# Nanobody variants against rat S100-A8

The target is protein S100-A8 from Rattus norvegicus: ATELEKALSNVIEVYHNYSGIKGNHHALYRDDFRKMVTTECPQFVQNKNTESLFKELDVNSDNAINFEEFLVLVIRVGVAAHKDSHKE

The starting nanobody, numbered sequentially along its chain: ELQLVESGGGLVQAGGSLTVSCAASGRLSSYTRTGWSRQAPGKERELVAVITRLNNISYADTVKGRFTISRDNAKNTLYLQMNSLKPEDTAMYYCAAELYSGNPKSYWGQGTQVTVSG

Predicted complex (target, then binder):
Amino acid sequence: ATELEKALSNVIEVYHNYSGIKGNHHALYRDDFRKMVTTECPQFVQNKNTESLFKELDVNSDNAINFEEFLVLVIRVGVAAHKDSHKE
Amino acid sequence: ELQLVESGGGLVQAGGSLTVSCAASGRLSSYTRTGWSRQAPGKERELVAVITRLNNISYADTVKGRFTISRDNAKNTLYLQMNSLKPEDTAMYYCAAELYSGNPKSYWGQGTQVTVSG
Repeated sequence: ATELEKALSNVIEVYHNYSGIKGNHHALYRDDFRKMVTTECPQFVQNKNTESLFKELDVNSDNAINFEEFLVLVIRVGVAAHKDSHKE
Repeated sequence: ELQLVESGGGLVQAGGSLTVSCAASGRLSSYTRTGWSRQAPGKERELVAVITRLNNISYADTVKGRFTISRDNAKNTLYLQMNSLKPEDTAMYYCAAELYSGNPKSYWGQGTQVTVSG
């Protein structure tokens, strides 16, 4: 597998380690989300209100984060990390 | 290649209890998610319970409070304890193990029949 494919597999792994069951799909409920971001994205959330972040990411307002909404978080974390890599 | 073998299914009266087991040929703790699904005749397979590598546990709404999933890593065995059984719990119960990192893999057993009468 390419390096990008490996990276994406790891992102998928994180989602599936924390998400629960919603119907025949996976979803990060509010408490799952808090555990996940505080464990996996500690730098990103240290100055943020995680409840506000949850509500922002929950685009369809079903009180759970689906995989697509999770990827929006990944993009935001990635952009922030990239900006930090340029601060010297 | 991971092999999964379910056992412990059978006939039980409504309100009764039953535990099904899933013996694995390898380390279940190496998989992202291990869990149980079920399928009744003419219906879609549905997720029932999952336990992740990080020990996060989740249940379908239809079984919450009645079913308990557990994993014995030393025995490489996954359990589903089913209490307060209802006729609508009648289904073939399948054990699964899923890995999402590295080379993604998914393994399923052949199932064990649970029938709830009355």

All structures, and all judgements of whether a change helps, harms or preserves binding, are computed rather than measured.

1. The binder's framework residue Ser58 rests against target Gly20 and hydrogen-bonds to the backbone of Ile21. Does the binder attach better after S58V? No, it is predicted to attach far less well, and the starting design remains the incumbent, the best so far. The mutant cannot be placed reliably on the target. Valine has no hydroxyl for the backbone bond, and its branched side chain may crowd this close approach.

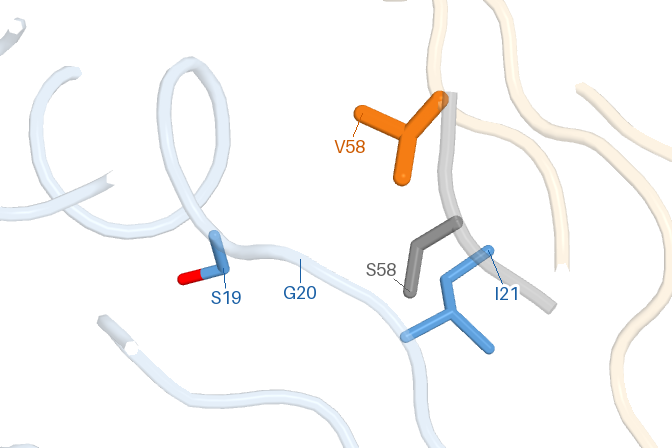
S58V beside target Ser19, Gly20 and Ile21, with the old side chain gray, the new one orange and target residues blue. The close-ups each come from a single predicted structure, whose polar contacts are dashed; some don't hold up in repeat predictions, and the text doesn't count them.

2. Arg33 in CDR1 hydrogen-bonds to the target backbone at His16 and Ser19 and to the side chains of Ser19 and His26, while lying against both histidines. Does R33H favour or disfavour binding? It strongly disfavours predicted binding and is dropped. No dependable complex emerges, but histidine is probably too short to span arginine's network.

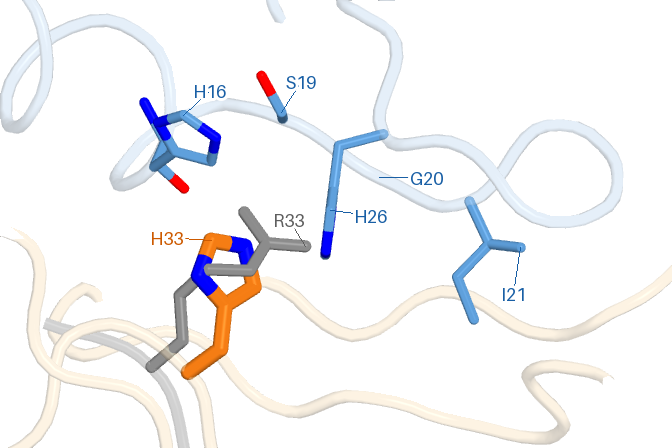
R33H with target His16, Ser19 and His26.

3. Leu54 in CDR2 sits against target Asn17 and Tyr18. Does L54F damage binding? It does: modelled binding suffers badly, so leucine stays. The mutant's position is uncertain. Both residues are hydrophobic, which suggests that the size or rigid shape of the ring is at fault.

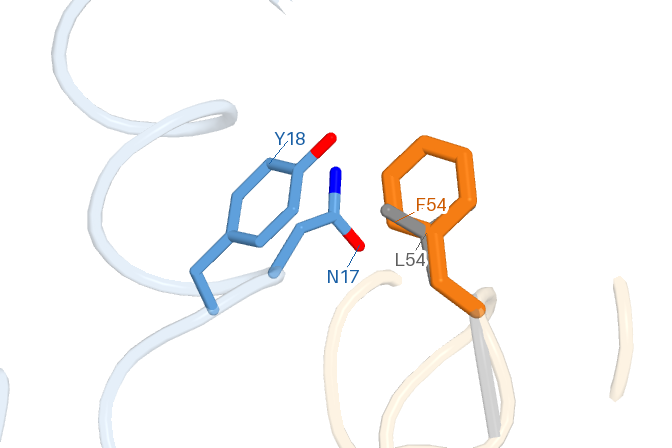
L54F laid onto the earlier design's pose, near target Asn17 and Tyr18.

4. Asn55 in CDR2 makes no lasting contact with the target. Is attachment better after N55D? No, it is predicted to be about as before, and the incumbent stands. Aspartate also finds no steady partner, which probably explains why the added charge matters little.

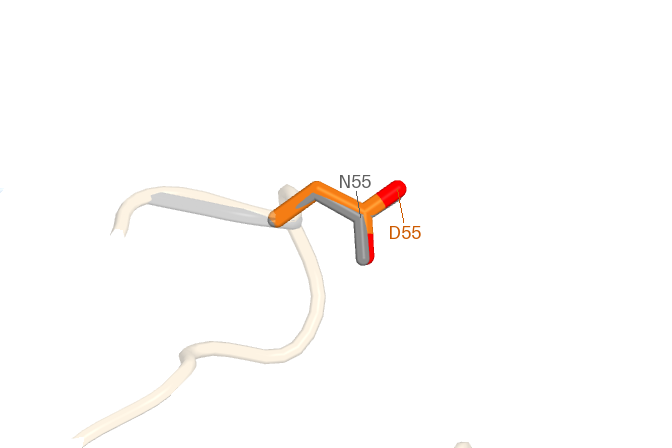
N55D, with no target residue near enough to draw.

5. Binder Arg33 links target His16, Ser19 and His26. Is R33N favourable or unfavourable for binding? It is computed to be highly unfavourable, and arginine is retained. The mutant has no well-defined placement. Asparagine can form hydrogen bonds, but polarity alone seems a poor substitute for arginine's reach and charged tip.

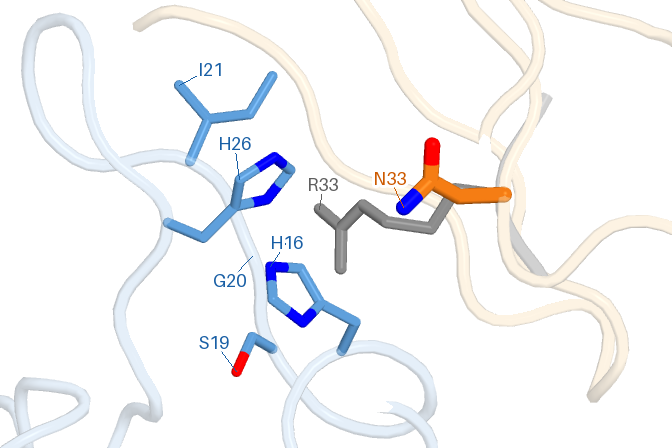
R33N with target His16, Ser19 and His26.

6. Thr32 in CDR1 hydrogen-bonds to target Glu13 and nestles among Glu13, His16 and Asn17. Does T32S harm binding? It does: predicted binding suffers, and the change is discarded. The new contacts cannot be read with confidence. Serine keeps the hydroxyl but lacks the methyl group, which may fill space against the target helix and hold that hydroxyl in position.

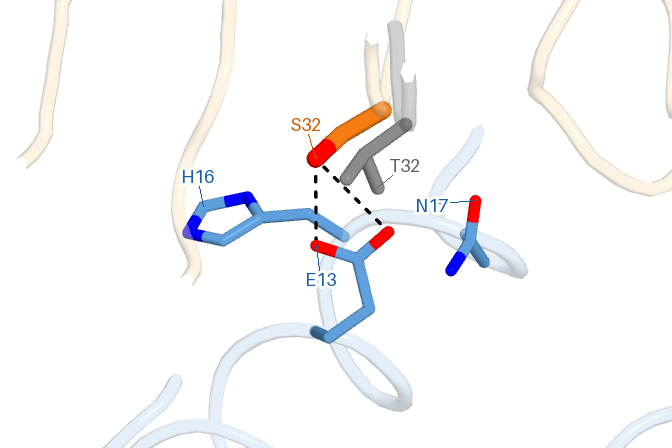
T32S with target Glu13, His16 and Asn17.

7. Tyr100 in CDR3 lies across target Ile12, Glu13 and His16. Does the binder hold on better with Y100N? No, it is expected to hold on less well, so tyrosine stays. The bound arrangement is unresolved, but a small amide presumably cannot cover the helix surface as an aromatic ring does.

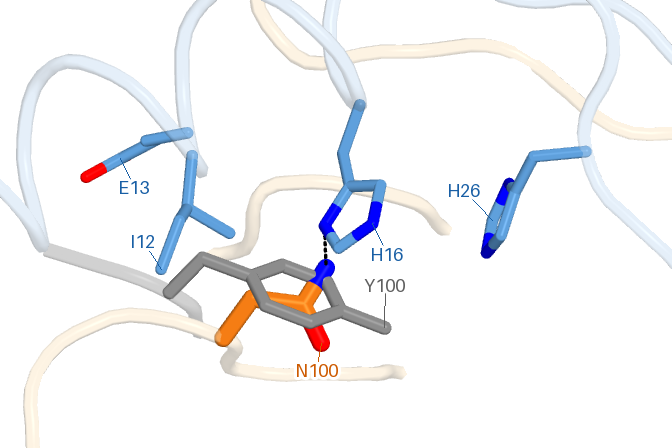
Y100N with target Ile12, Glu13, His16 and His26.

8. Ser101 in CDR3 touches target Glu13 and hydrogen-bonds to it through the binder's backbone. Does S101T favour or disfavour binding? It favours predicted binding, and this mutant becomes the incumbent. Thr101 still leans on Glu13, but the backbone bond disappears, as do binder Thr32's bond to Glu13 and its contact with target Asn17. These contacts do not explain the gain, although a branched side chain might steady the loop.

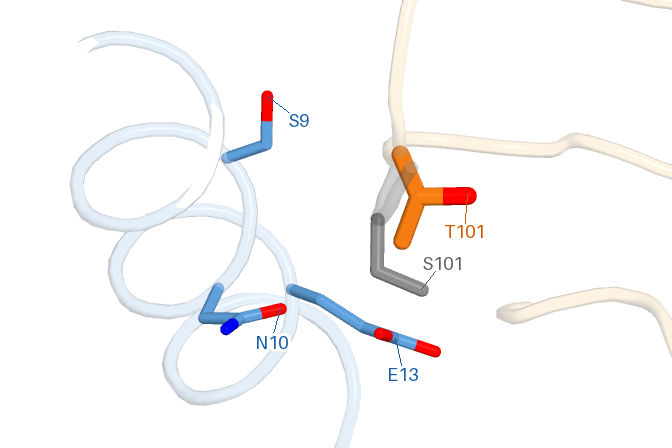
S101T with target Ser9, Asn10 and Glu13.

9. Arg53 in CDR2 forms a salt bridge with target Glu13. Does R53S, made on the new incumbent, damage binding? It does: computed binding suffers severely, and arginine is kept. No trustworthy placement is found. Short, neutral serine cannot make a salt bridge, so the lost charge pairing is the likely cause.

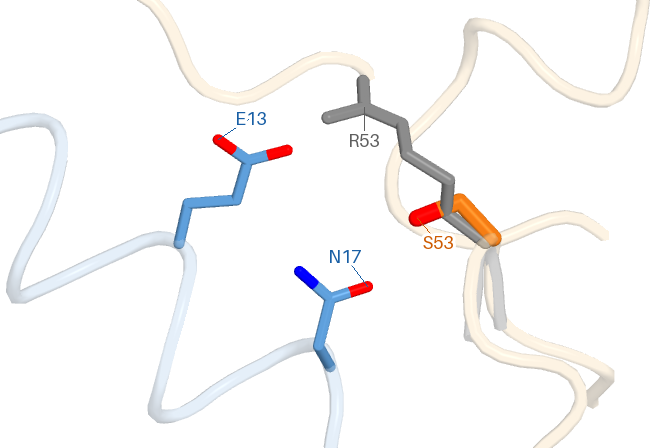
R53S laid onto the earlier design's pose, near target Glu13 and Asn17.

10. The incumbent's Arg33 bonds to the backbone of target His16 and Ser19 and to the Ser19 side chain, and rests against His16 and His26. Does the binder attach better after R33S? No, it is predicted to attach far less well, and the change is rejected. The complex is poorly defined. Like histidine and asparagine, serine probably falls short of the target backbone.

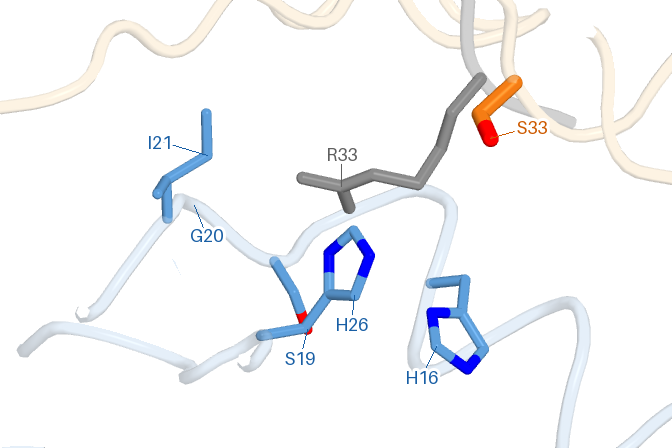
R33S with target His16, Ser19 and His26.

11. Binder Thr32 now touches target Glu13 and His16 without a hydrogen bond. Does T32L work for or against binding? It works strongly against modelled binding, so threonine remains. The mutant settles into no reliable position. Leucine may be too bulky here, and the earlier serine result suggests a space fitted closely to threonine.

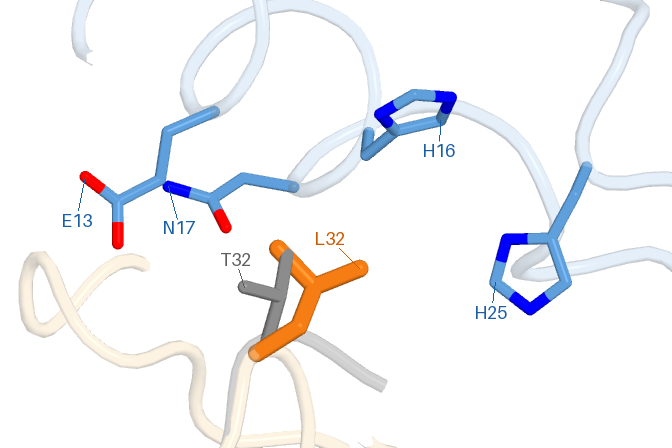
T32L with target Glu13, His16, Asn17 and His25.

12. Thr52 in CDR2 sits against target Asn17 and hydrogen-bonds to its backbone. Does T52A impair binding? It does: predicted binding falls sharply, and the incumbent is unchanged. The mutant's contacts are uncertain, but alanine lacks the hydroxyl and some of the bulk, which probably loosens the hold on Asn17.

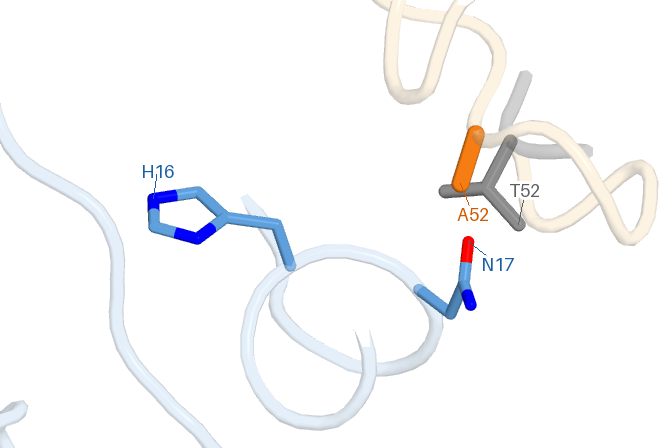
T52A with target His16 and Asn17.

13. Asn56 in CDR2 hydrogen-bonds to the backbone of target Asn17 and to Lys35. Is attachment better with N56S? No, it is computed to be worse, and asparagine stays. Serine only grazes Asn17 and Lys35. Its short side chain apparently cannot bridge them as an amide can, with a donor and an acceptor pointing different ways.

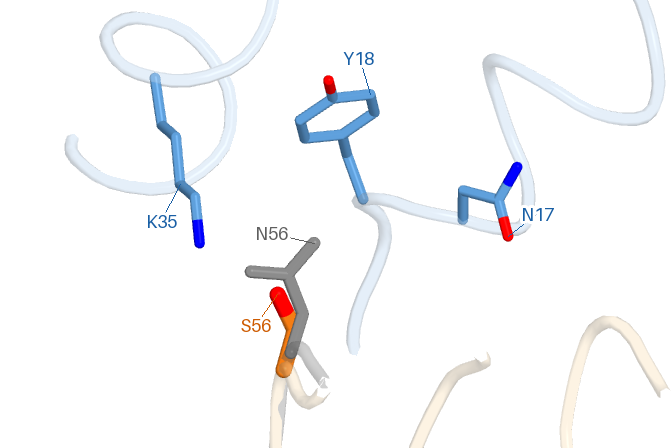
N56S with target Asn17, Tyr18 and Lys35.

14. Binder Thr52 still holds the backbone of target Asn17. Does T52Y favour or disfavour binding? It greatly disfavours predicted binding and is set aside. No convincing bound arrangement appears. Tyrosine carries its hydroxyl at the far end of a large ring, so this result and the alanine one together suggest a need for a compact hydrogen-bonding residue.

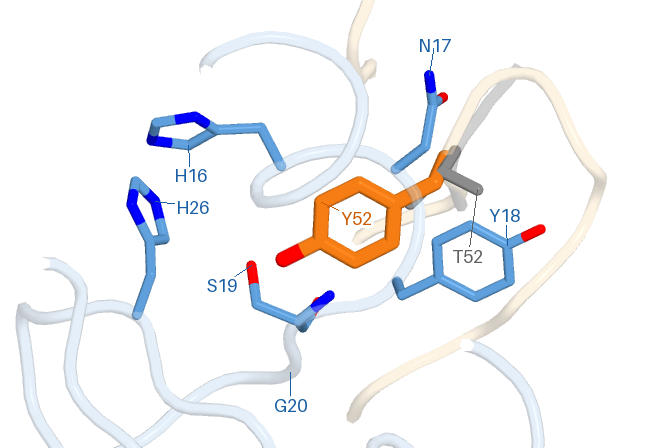
T52Y laid onto the earlier design's pose, near target His16 through Gly20 and His26.

15. Val50 in CDR2 makes a nonpolar contact with target Ile21. Does V50W damage binding? It does: modelled binding suffers, and valine is retained. Tryptophan meets target His26 instead. Binder Leu47 gains contact with target His25 and His26, while binder Arg33 gains a bond to target His16 but loses its bonds to Ser19. The large ring seems to rearrange its surroundings, trading useful contacts for less useful ones.

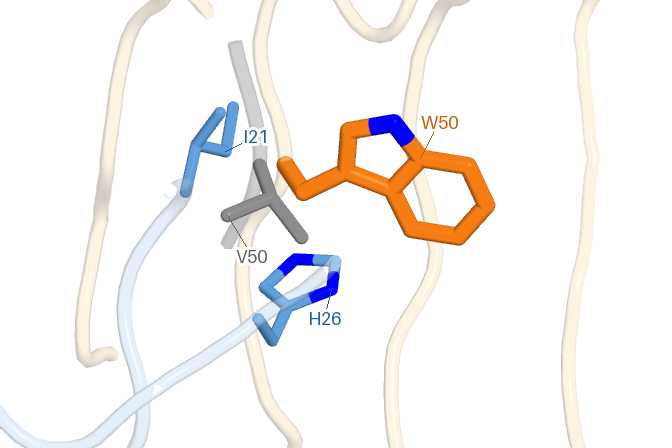
V50W with target Ile21 and His26.

16. Gly102 in CDR3 only brushes target Ser9. Does the binder attach better after G102V? Yes, it is predicted to attach far better, and the mutant, which also carries S101T, becomes the incumbent. Val102 presses against target Glu5 and Leu8, and its backbone hydrogen-bonds to Ser9. Binder Thr32 regains its bond to target Glu13, and the backbones of binder Arg53 and Leu54 bond to target Asn17, though binder Tyr100 leaves target Ile12. Valine probably helps by covering more of the helix and stiffening a flexible loop.

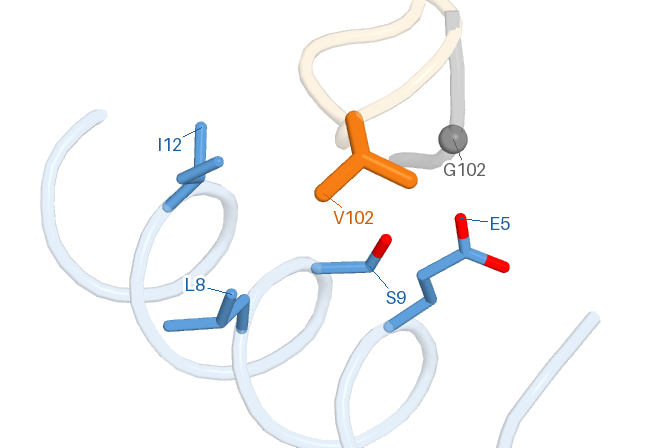
G102V with the old binder laid onto the new pose, near target Glu5, Leu8, Ser9 and Ile12.

17. Binder Val102 contacts target Glu5 and Leu8, with a backbone bond to Ser9. Does V102T favour or disfavour binding? It does neither to any clear degree in the prediction, so valine stays. Threonine keeps the Leu8 contact and the backbone bond, loses Glu5 and adds a side-chain bond to Ser9. The exchange may balance out, with the shared branched shape mattering most.

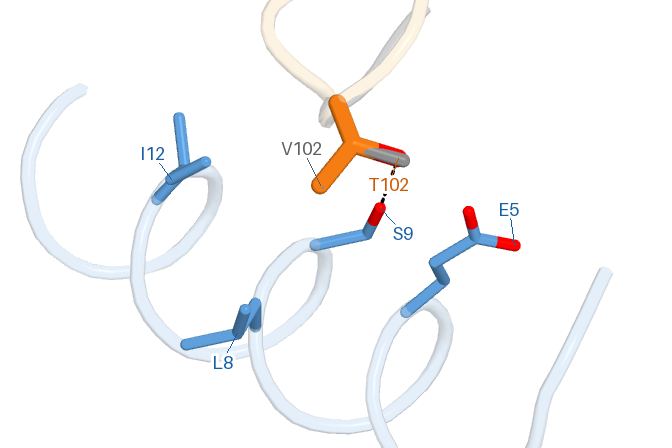
V102T with target Glu5, Leu8, Ser9 and Ile12.

18. The incumbent's Asn56 bonds to target Lys35 and the Asn17 backbone, and also touches Tyr18. Does N56Y harm binding? It does: expected binding suffers, and the change is not kept. The new tyrosine contacts Tyr18 but makes neither hydrogen bond. As with serine, loss of the amide bridge is the likely cost.

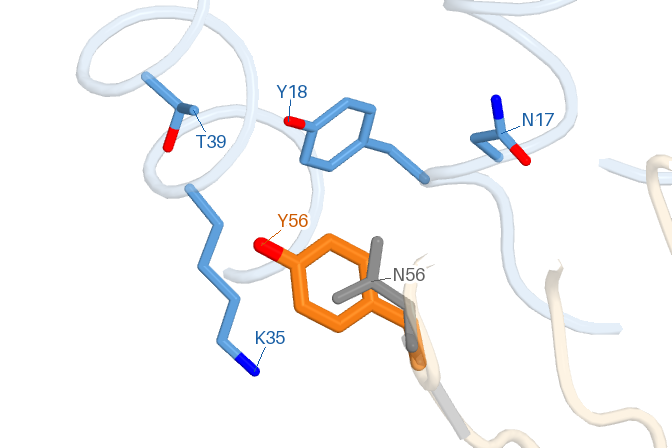
N56Y with target Asn17, Tyr18, Lys35 and Thr39.

The best design overall is mutant 16, carrying S101T and G102V. It is predicted to bind far better than the start, and its modelled interface is moderately confident.

Its sequence is: ELQLVESGGGLVQAGGSLTVSCAASGRLSSYTRTGWSRQAPGKERELVAVITRLNNISYADTVKGRFTISRDNAKNTLYLQMNSLKPEDTAMYYCAAELYTVNPKSYWGQGTQVTVSG

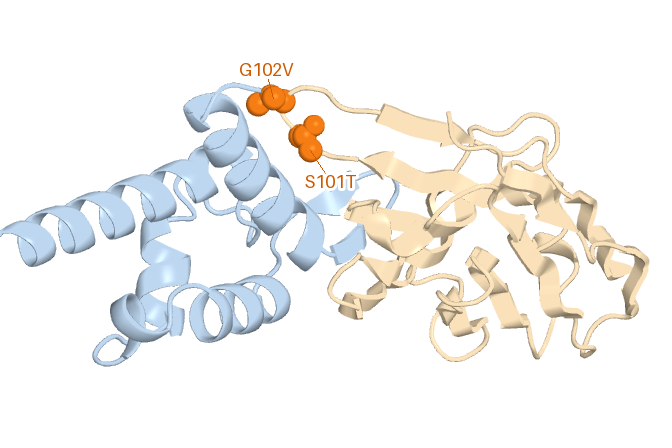
The whole final complex, with the target pale blue, the binder pale orange and the changed side chains, Thr101 and Val102, as orange spheres.

The predictions favour a binder that combines hydrogen bonds to the target's backbone with a close fit along its helix from Glu5 to Tyr18. In CDR1, they call for long Arg33 to reach target His16, Ser19 and His26, and for threonine at position 32 beside target Glu13. In CDR2, they prefer the compact hydroxyl of Thr52 at target Asn17, the positive charge of Arg53 opposite Glu13, aliphatic Leu54 against Asn17 and Tyr18, and the Asn56 amide between Asn17 and Lys35. In the framework, small, polar Ser58 suits the target loop at Gly20 and Ile21. Binder Arg45 and Leu47 also bond through their backbones to target Asn24, but neither is varied here.

In CDR3, predicted binding is best with aromatic Tyr100 against target His16, threonine at 101, and a small branched residue, valine or threonine, at 102 against target Leu8. Binder position 55 tolerates aspartate. The predictions argue against shortening the binder's side chains at 32, 33, 52, 53, 56 and 100, against the bulkier replacements tried at 32, 50, 52, 54, 56 and 58, and against leaving glycine at 102.